Notes on redesigning a 63-residue minibinder against an archaeal SRPBCC-domain protein

The starting design is a small helical protein that lies against one face of its target, an SRPBCC domain-containing protein from Candidatus Bathyarchaeota archaeon. Every pose and ranking below was computed by structure prediction and none was measured, so whether any of these proteins binds in reality is unknown.

Target sequence: MTTMEFKLTLNAPIETVWHTWTDSKDITNWFSPEAYIDPRMGGPYELYFDPSNHDHQSTKGCKITEIKPRTSLGFQWRGPDMFNETMNDPAPITFVHITFEVDSEKTHITVHHGGWGKGEKWEEAKAWHIRAWEGVLAGLEKYLG
Starting binder sequence: MKMSNKEERILEKIVDRIREKNPDIPRLAYAISYLRKDNIDLSILTEKQRKIFLYFRKKYKKN

In silico complex, binder last:
């Protein structure tokens, strides 16, 4: 209940799927307009949803918390500015974890987003992120074809 | 320049209508990203929503 989960099978080999989550240019084809990712433990995992202002509407300051190539990826998360007091103050509270598994010529991923608190503001933020993930992951499916 | 939380929530509602009525447009996670997205059919918005969207575009989009 304190985590949301999404499972997909993507029509691409695991190296390709891994690249879409870990390469700064590739991720901009489906997740955010701009990104800065250094795929190493403690490296930045920064998605910029407003290219004119990287300090807002972004995951600036978020770091990779787990990275096992082609197996798992974990990173801190910041929500949109309208949830700053709930999700991002004094620091990012929620986190994302993805697992990657080979499924024949395809790749199965499981996305977990955890760390959700309790109360009306948290339920609103959670509901927003459920809809956002559904859209973003549908976009990833489409991007990979 | 920073969009206020009230303005962001208004933009979210407008963008939800764009998302629902334009399924062929790739979905962006954040509503503010739509202010720079070209080729949105704004005729699917109500007149009031369209005016507000264009106001936000003028106010918050940098060239």
């Amino acid at each position: 209940m304190t985590t949301m989960e999404f499972k997909l099978t993507l029509n691409a080999p695991i190296e390709t799927v891994w690249h879409t989550w870990t390469d700064s240019k590739d991720i901009t084809n489906w997740f955010s307009p701009e990104a800065y990712i250094d795929p190493r433990m403690g490296g930045p995992y920064e998605l910029y949803f407003d290219p004119s202002n990287h300090d807002h509407q972004s995951t600036k300051g978020c770091k990779i918390t787990e990275i096992k190539p082609r197996t798992s990826l974990g990173f801190q998360w910041r929500g949109p500015d309208m949830f700053n007091e709930t999700m991002n103050d004094p620091a990012p509270i929620t986190f994302v974890h993805i697992t990657f598994e080979v499924d024949s010529e395809k790749t199965h991923i499981t996305v977990h987003h955890g760390g959700w608190g309790k109360g009306e503001k948290w339920e609103e933020a959670k509901a927003w992120h459920i809809r956002a993930w559904e859209g973003v992951l549908a976009g990833l499916e489409k991007y990979l074809g | 320049m920073k969009m206020s939380n009230k303005e962001e929530r208004i933009l979210e509602k407008i963008v939800d209508r764009i998302r629902e009525k334009n399924p062929d447009i790739p979905r962006l996670a954040y509503a503010i990203s739509y202010l720079r997205k070209d080729n949105i059919d704004l005729s699917i918005l109500t007149e009031k929503q369209r005016k507000i969207f264009l106001y936000f575009r003028k106010k918050y989009k940098k060239n």

In the starting pose, the binder's first helix runs past the target's Met82 and Trp128. Glu8 hydrogen-bonds to Gln57 and to the backbone of Met82, Arg9 forms a salt bridge with Glu124, and Glu12 hydrogen-bonds to Trp128. The loop after that helix carries Arg27, Ala29 and Tyr30, with Tyr30 nestled among Phe49, Gln57, Pro80 and Trp128. The second helix adds Ile32 against Asp50 and Gln57, Ser33 bonded to the backbone of Phe49, and Arg36 against Pro51. Each candidate below is compared with the baseline, meaning the best design up to that point.

The first candidate put aspartate in place of Lys62, a residue near the binder's C-terminus that only grazed the target's Ser52. It ranked worse, so the baseline stayed as it was. Asp62 made no steady contact, and contacts made by Ala29 and Tyr30 were lost as well. A likely factor is charge, since a negative side chain now sat near a part of the target that includes Asp50.

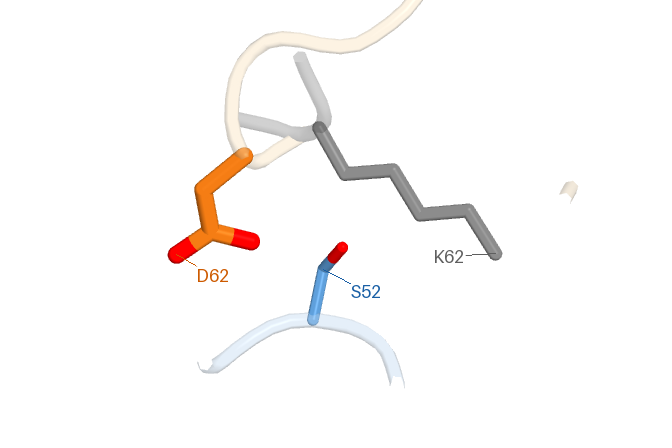
Lysine 62 (gray) and its aspartate replacement (orange) near the target's Ser52 (blue). The close-ups each come from a single predicted structure, whose polar contacts are dashed; the text follows the consensus of the predictions, so the two can differ.

Another candidate carried two mutations, isoleucine in place of Tyr30 and valine in place of Ile32. Tyr30 held the four-residue pocket described above and also bonded to the backbone of Arg78, while Ile32 covered Asp50 and Gln57. The pair ranked far worse and was dropped. The model could not place this version with confidence, so there are no new contacts to read. Losing the tyrosine's aromatic ring and hydroxyl may be part of it, but the two mutations can't be separated.

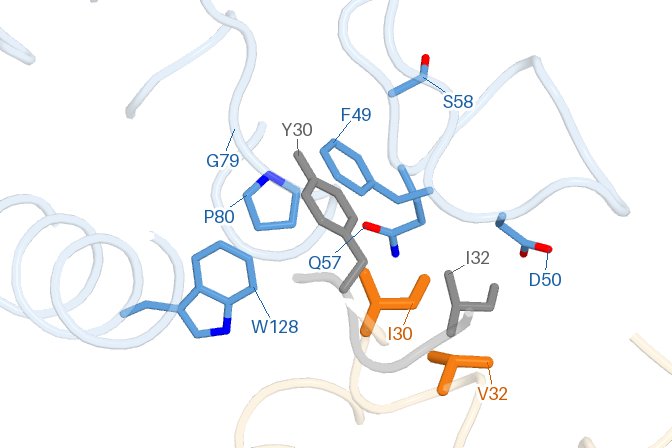
Tyr30 to isoleucine and Ile32 to valine, with the target's Phe49, Asp50, Gln57, Pro80 and Trp128.

Next came threonine in place of Lys2, which lay against the target's His56, together with tyrosine in place of Arg9, which covered Met82 and paired with Glu124. Predicted affinity fell sharply and the baseline held. Again the prediction gave no trustworthy pose. Tyrosine cannot replace arginine's positive charge opposite Glu124, which may have hurt, though the Lys2 mutation could share the blame.

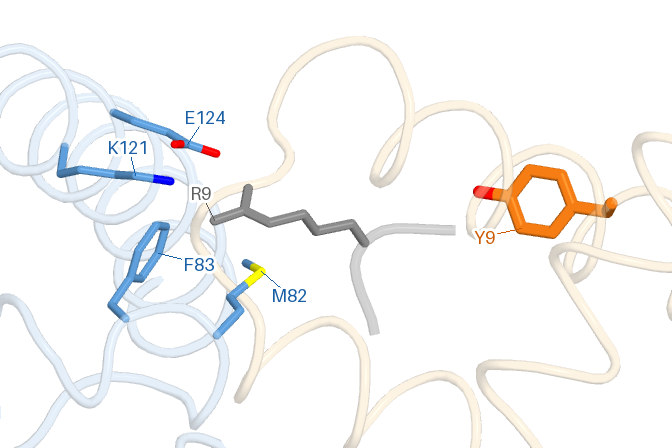
Arg9 to tyrosine, with the variant laid onto the earlier design's pose, near the target's Met82, Lys121 and Glu124.

The loop was tested with phenylalanine in place of Arg27, whose side chain rested on the target's Gly135. This one ranked better and became the new baseline. Phe27 covered Ala132, Gly135 and Val136, a largely nonpolar patch of helix that probably suits an aromatic ring better than a charge. The gain came even though Ala29 lost its packing on Phe49 and Tyr30 its bond to the Arg78 backbone.

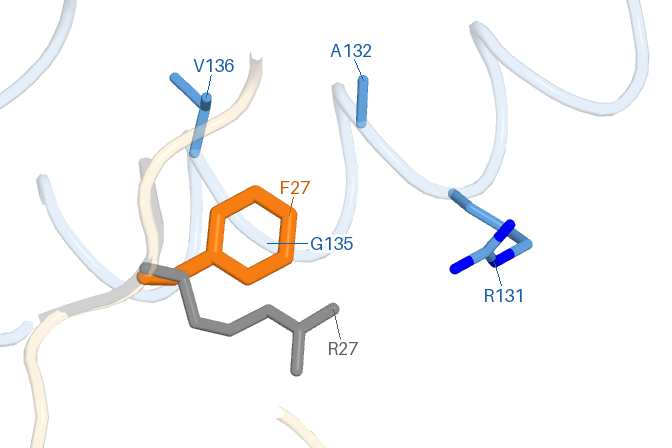
Arg27 to phenylalanine beside the target's Arg131, Ala132, Gly135 and Val136.

On the first helix, phenylalanine was tried in place of Glu8, the residue with hydrogen bonds to Gln57 and the Met82 backbone. The mutation was predicted to stabilize the complex, and it was carried forward. Phe8 gave up those bonds and packed on Gln57 and Met82 instead. Greasy contact with the methionine is the probable benefit.

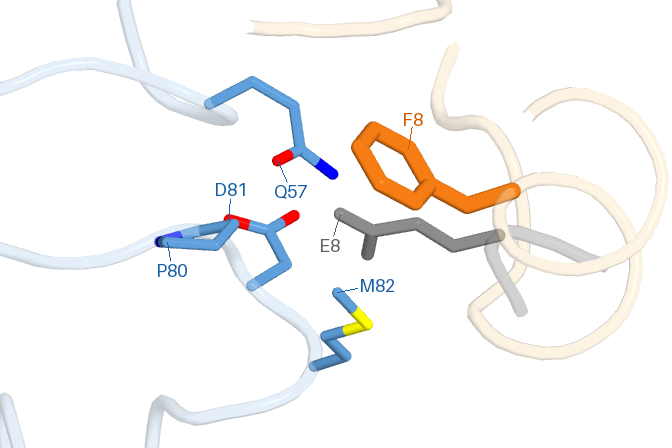
Glu8 to phenylalanine, with the target's Gln57, Pro80, Asp81 and Met82.

Tryptophan in place of Tyr60 changed a third-helix residue that made only slight contact with the target's Ser52. The candidate ranked level with the baseline, which was kept. Trp60 brushed Asp50 and Ser52, and Ala29 now packed on Ala132. One large aromatic was swapped for another at the edge of the interface, so a small effect is unsurprising.

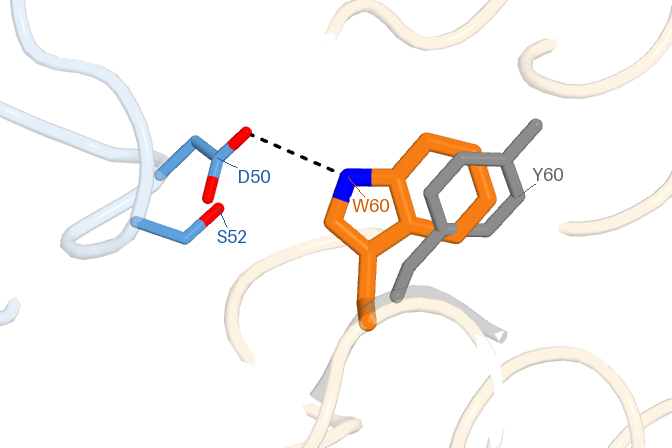
Tyr60 to tryptophan near the target's Asp50 and Ser52.

Attention then moved to Ala29, a loop residue lightly touching the target's Trp128, Ala132 and Val136, with arginine in its place. The predicted affinity dropped steeply, and the mutation was discarded. No reliable pose came back. A long, charged side chain is probably a poor fit where a small methyl group had sat close to nonpolar residues.

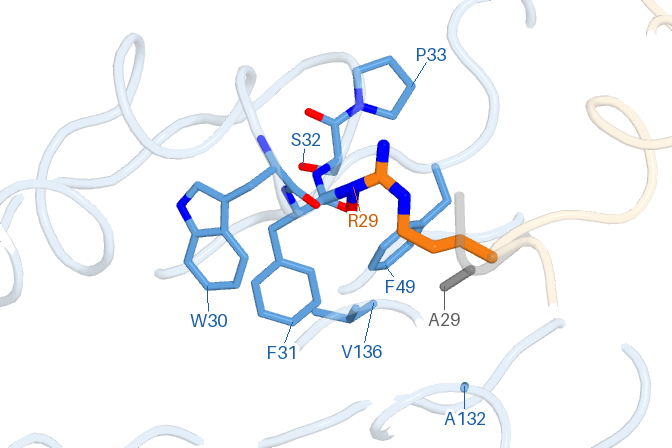
Ala29 to arginine, with the target's Trp30, Phe31, Phe49, Ala132 and Val136 among the residues drawn.

A further double candidate placed proline in place of Lys2, which rested on His56, and tyrosine in place of Leu28, a loop residue with no steady contact. Together they ranked better and set a new baseline. Pro2 still sat on His56, while Tyr28 packed on the target's Pro33; Ala29 and Lys62 also gained contacts, and a backbone bond from Met1 to Asn53 was lost. The new aromatic contact with Pro33 may explain the gain, but the pair was never split.

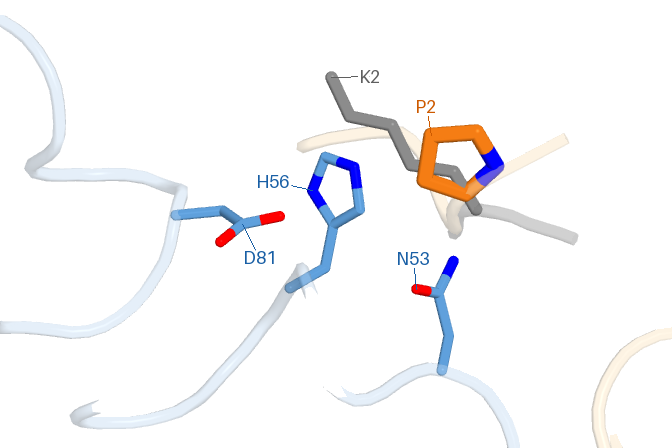
Lys2 to proline near the target's Asn53, His56 and Asp81.

Proline in place of Ala29 came next, the alanine now packing on Ala132. It made essentially no difference to the ranking, and alanine stayed. Pro29 touched more of the target, namely Phe31, Phe49, Ala132 and Val136, but that brought no predicted benefit. Proline is still compact and nonpolar, which probably explains why it was tolerated.

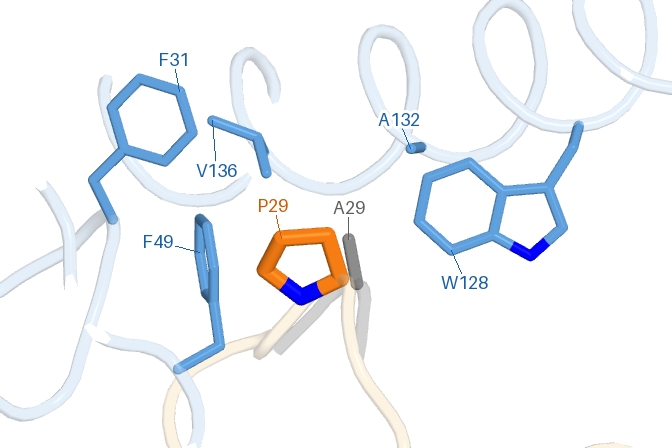
Ala29 to proline, with the target's Phe31, Phe49, Trp128, Ala132 and Val136.

Aspartate in place of Glu12 kept the charge but shortened the side chain that hydrogen-bonds to the target's Trp128. It was predicted to destabilize the complex severely, so glutamate remained. Asp12 still formed the bond to Trp128, and Pro26 even gained contact with Asn29. The listed contacts therefore don't account for the drop; the shorter reach may strain the arrangement, but that is a guess.

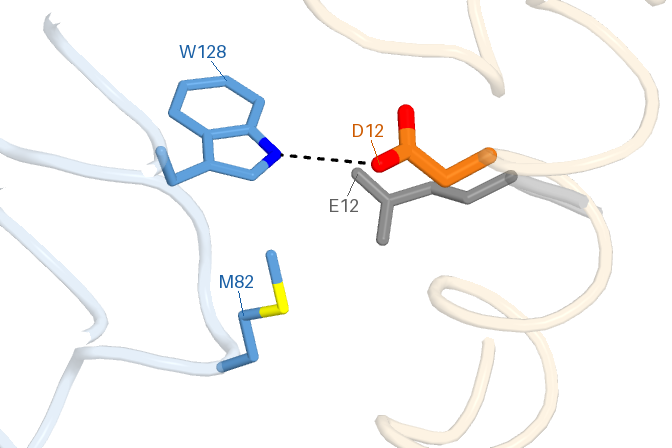
Glu12 to aspartate beside the target's Met82 and Trp128.

Valine in place of Phe8 trimmed the side chain packed on Gln57 and Met82. The result ranked worse and was not kept. Val8 only skimmed Gln57, and Tyr28 lost its hold on Pro33. The smaller side chain probably can't cover Met82.

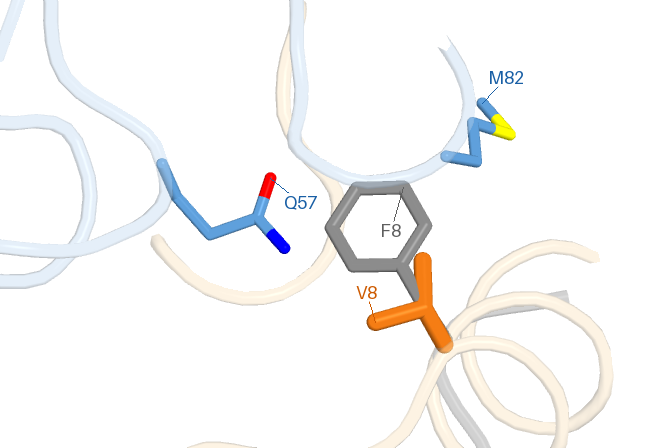
Phe8 to valine, with the target's Gln57 and Met82.

Glu12 was changed again, this time to methionine, removing the group that bonded to Trp128. Predicted affinity fell, and the baseline stood. Met12 packed on the target's Met82, but the hydrogen bond was gone, and greasy contact apparently did not make up for it.

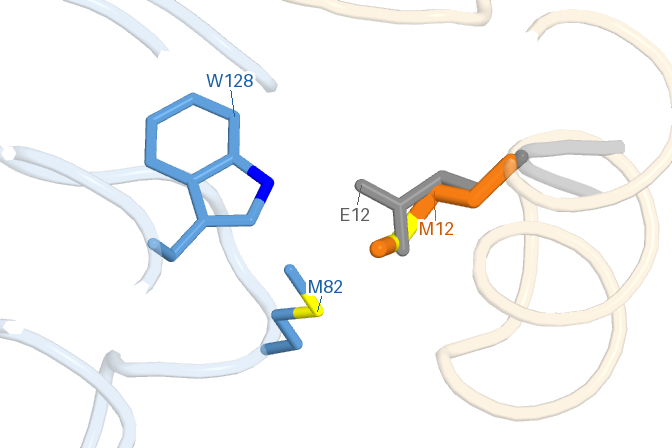
Glu12 to methionine beside the target's Met82 and Trp128.

Isoleucine in place of Ala29 enlarged the residue resting on Ala132. This candidate ranked far worse and was rejected. On paper it looked rich: Ile29 packed on Phe49, Trp77, Trp128, Ala132 and Val136, and new salt bridges joined Asp16 to Arg131 and Asp24 to Lys142. Those contacts don't explain the result. Crowding by the bulkier side chain is one possibility.

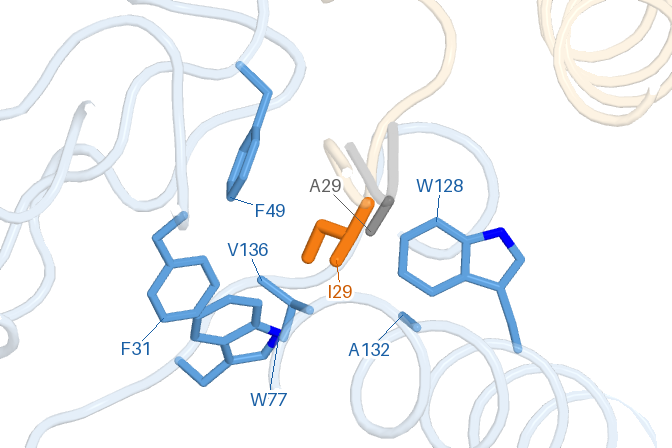
Ala29 to isoleucine, with the target's Phe31, Phe49, Trp77, Trp128, Ala132 and Val136.

Lysine in place of Ile32 put a charge on the second helix where isoleucine packed on Asp50 and Gln57. The ranking collapsed, and isoleucine was retained. The model had no dependable placement for the complex. Nearby Asp50 might have been expected to welcome a lysine, so the loss of nonpolar character probably mattered more.

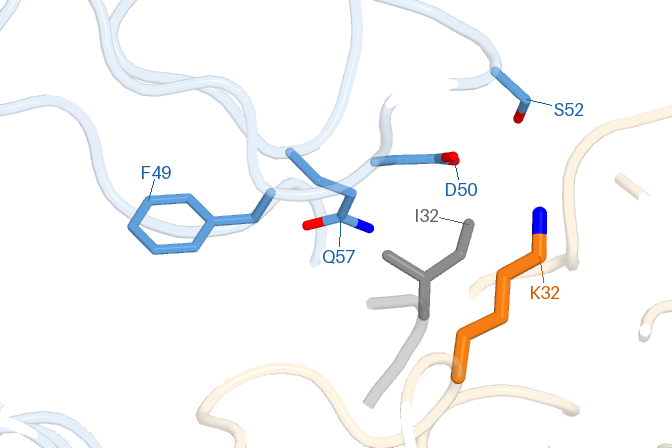
Ile32 to lysine near the target's Phe49, Asp50, Ser52 and Gln57.

Lysine was also tried in place of Pro26, a loop residue with no steady contact. Here the candidate ranked better and became the baseline. Lys26 packed on the target's Asn29, while Pro23 lost a backbone bond to Lys142 and Lys62 its contact with Ser52. A long, polar side chain can reach a polar neighbor, which is the likeliest source of the gain.

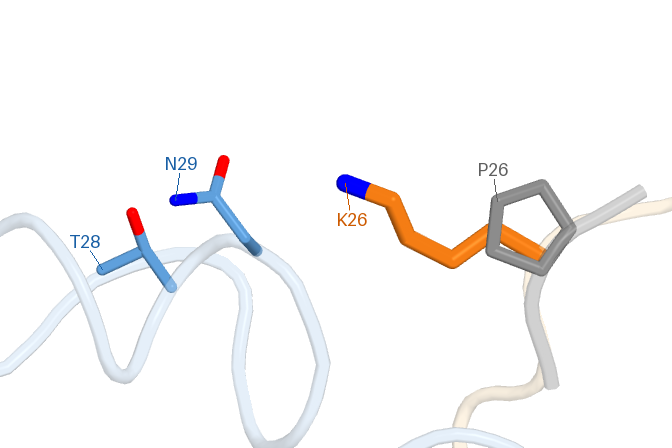
Pro26 to lysine, with the target's Thr28 and Asn29.

Two mutations were then combined: leucine in place of Phe27, which packed on Gly135 and Val136, and valine in place of Ile32, which covered Asp50 and Gln57. The pair was predicted to destabilize the complex by a wide margin and went no further. Val32 kept both of its contacts, whereas Leu27 merely grazed Trp30, Gly135 and Gly139. That points toward the lost aromatic ring, without proving it.

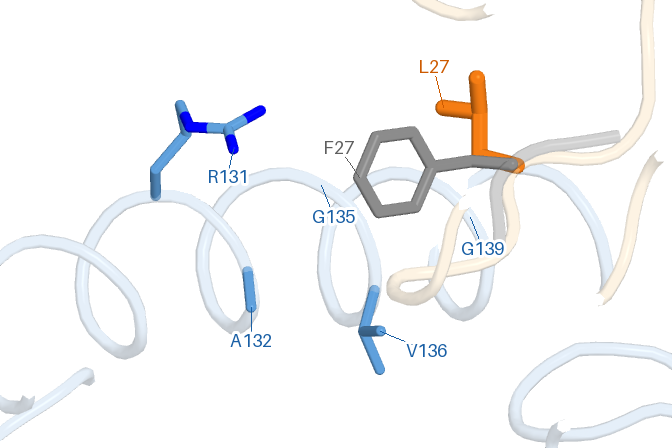
Phe27 to leucine, with the target's Arg131, Ala132, Gly135, Val136 and Gly139.

Leucine in place of Pro23 altered a loop residue that barely met the target's Lys142. Predicted affinity fell heavily, and proline stayed. No confident complex was produced. So slight a contact can't explain so large a loss; proline's restricted backbone may help hold the loop in shape.

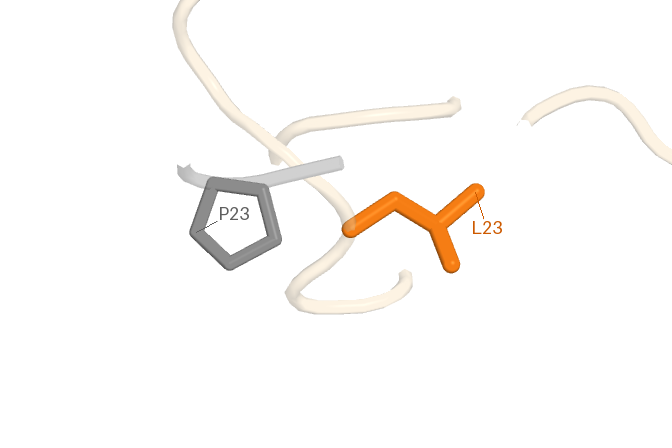
Pro23 to leucine, with the variant laid onto the earlier design's pose and no target residue close enough to be drawn.

Threonine in place of Asn5, which packed on the target's Met82, was paired with proline in place of Ala31, which had no steady contact. The ranking hardly moved, and the baseline was kept. Thr5 still met Met82, Pro31 touched nothing steadily, and Phe8 picked up Pro80 and Trp128. Preserved contact at Met82 fits the neutral result.

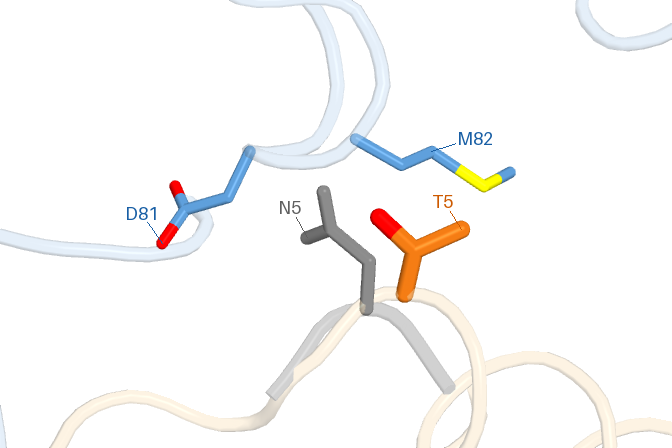
Asn5 to threonine near the target's Asp81 and Met82.

Proline in place of Ala29 was also examined with Lys26 present, the alanine again resting on Ala132. It ranked on a par with the baseline, so alanine was left in place. Pro29 packed on Phe49, Ala132 and Val136, and as before the extra contact earned nothing. A compact, nonpolar residue seems to be enough here.

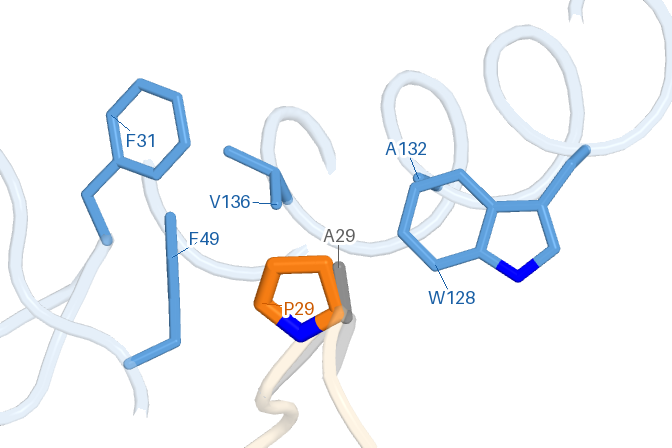
Ala29 to proline in the later baseline, with the target's Phe31, Phe49, Trp128, Ala132 and Val136.

The overall best is therefore the baseline set by the Lys26 candidate. It carries Pro2, Phe8, Lys26, Phe27 and Tyr28, ranks far better than the starting design, and has a confidently predicted interface.

Final binder sequence: MPMSNKEFRILEKIVDRIREKNPDIKFYAYAISYLRKDNIDLSILTEKQRKIFLYFRKKYKKN

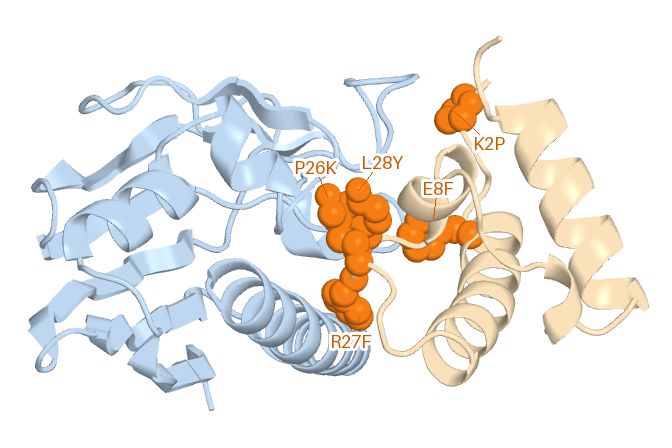
The whole final complex, with the target in pale blue, the binder in pale orange and the side chains that differ from the start as orange spheres.

What does this target want from a binder? The predictions favor an aromatic residue at position 27 against the helix around Gly135 and Val136, and phenylalanine at position 8 over Met82, where both glutamate and valine ranked lower. They favor glutamate at position 12, facing Trp128; neither a shorter acid nor a greasy side chain would do. Position 29 calls for something small, alanine or proline, and extra bulk or charge there is best avoided, however many contacts it appears to add. Position 32 should stay nonpolar: lysine fared very badly, while valine was only seen alongside other mutations. Tyr30 fills a central pocket and looks worth keeping, as does Arg9 near Glu124, though each was tested only as part of a pair. Lysine at 26, reaching Asn29, is favored, and so are Pro2 and Tyr28 as a pair. Pro23 is best left alone despite its faint contact, and a negative charge at 62 is best avoided. Position 60 accepts either tyrosine or tryptophan.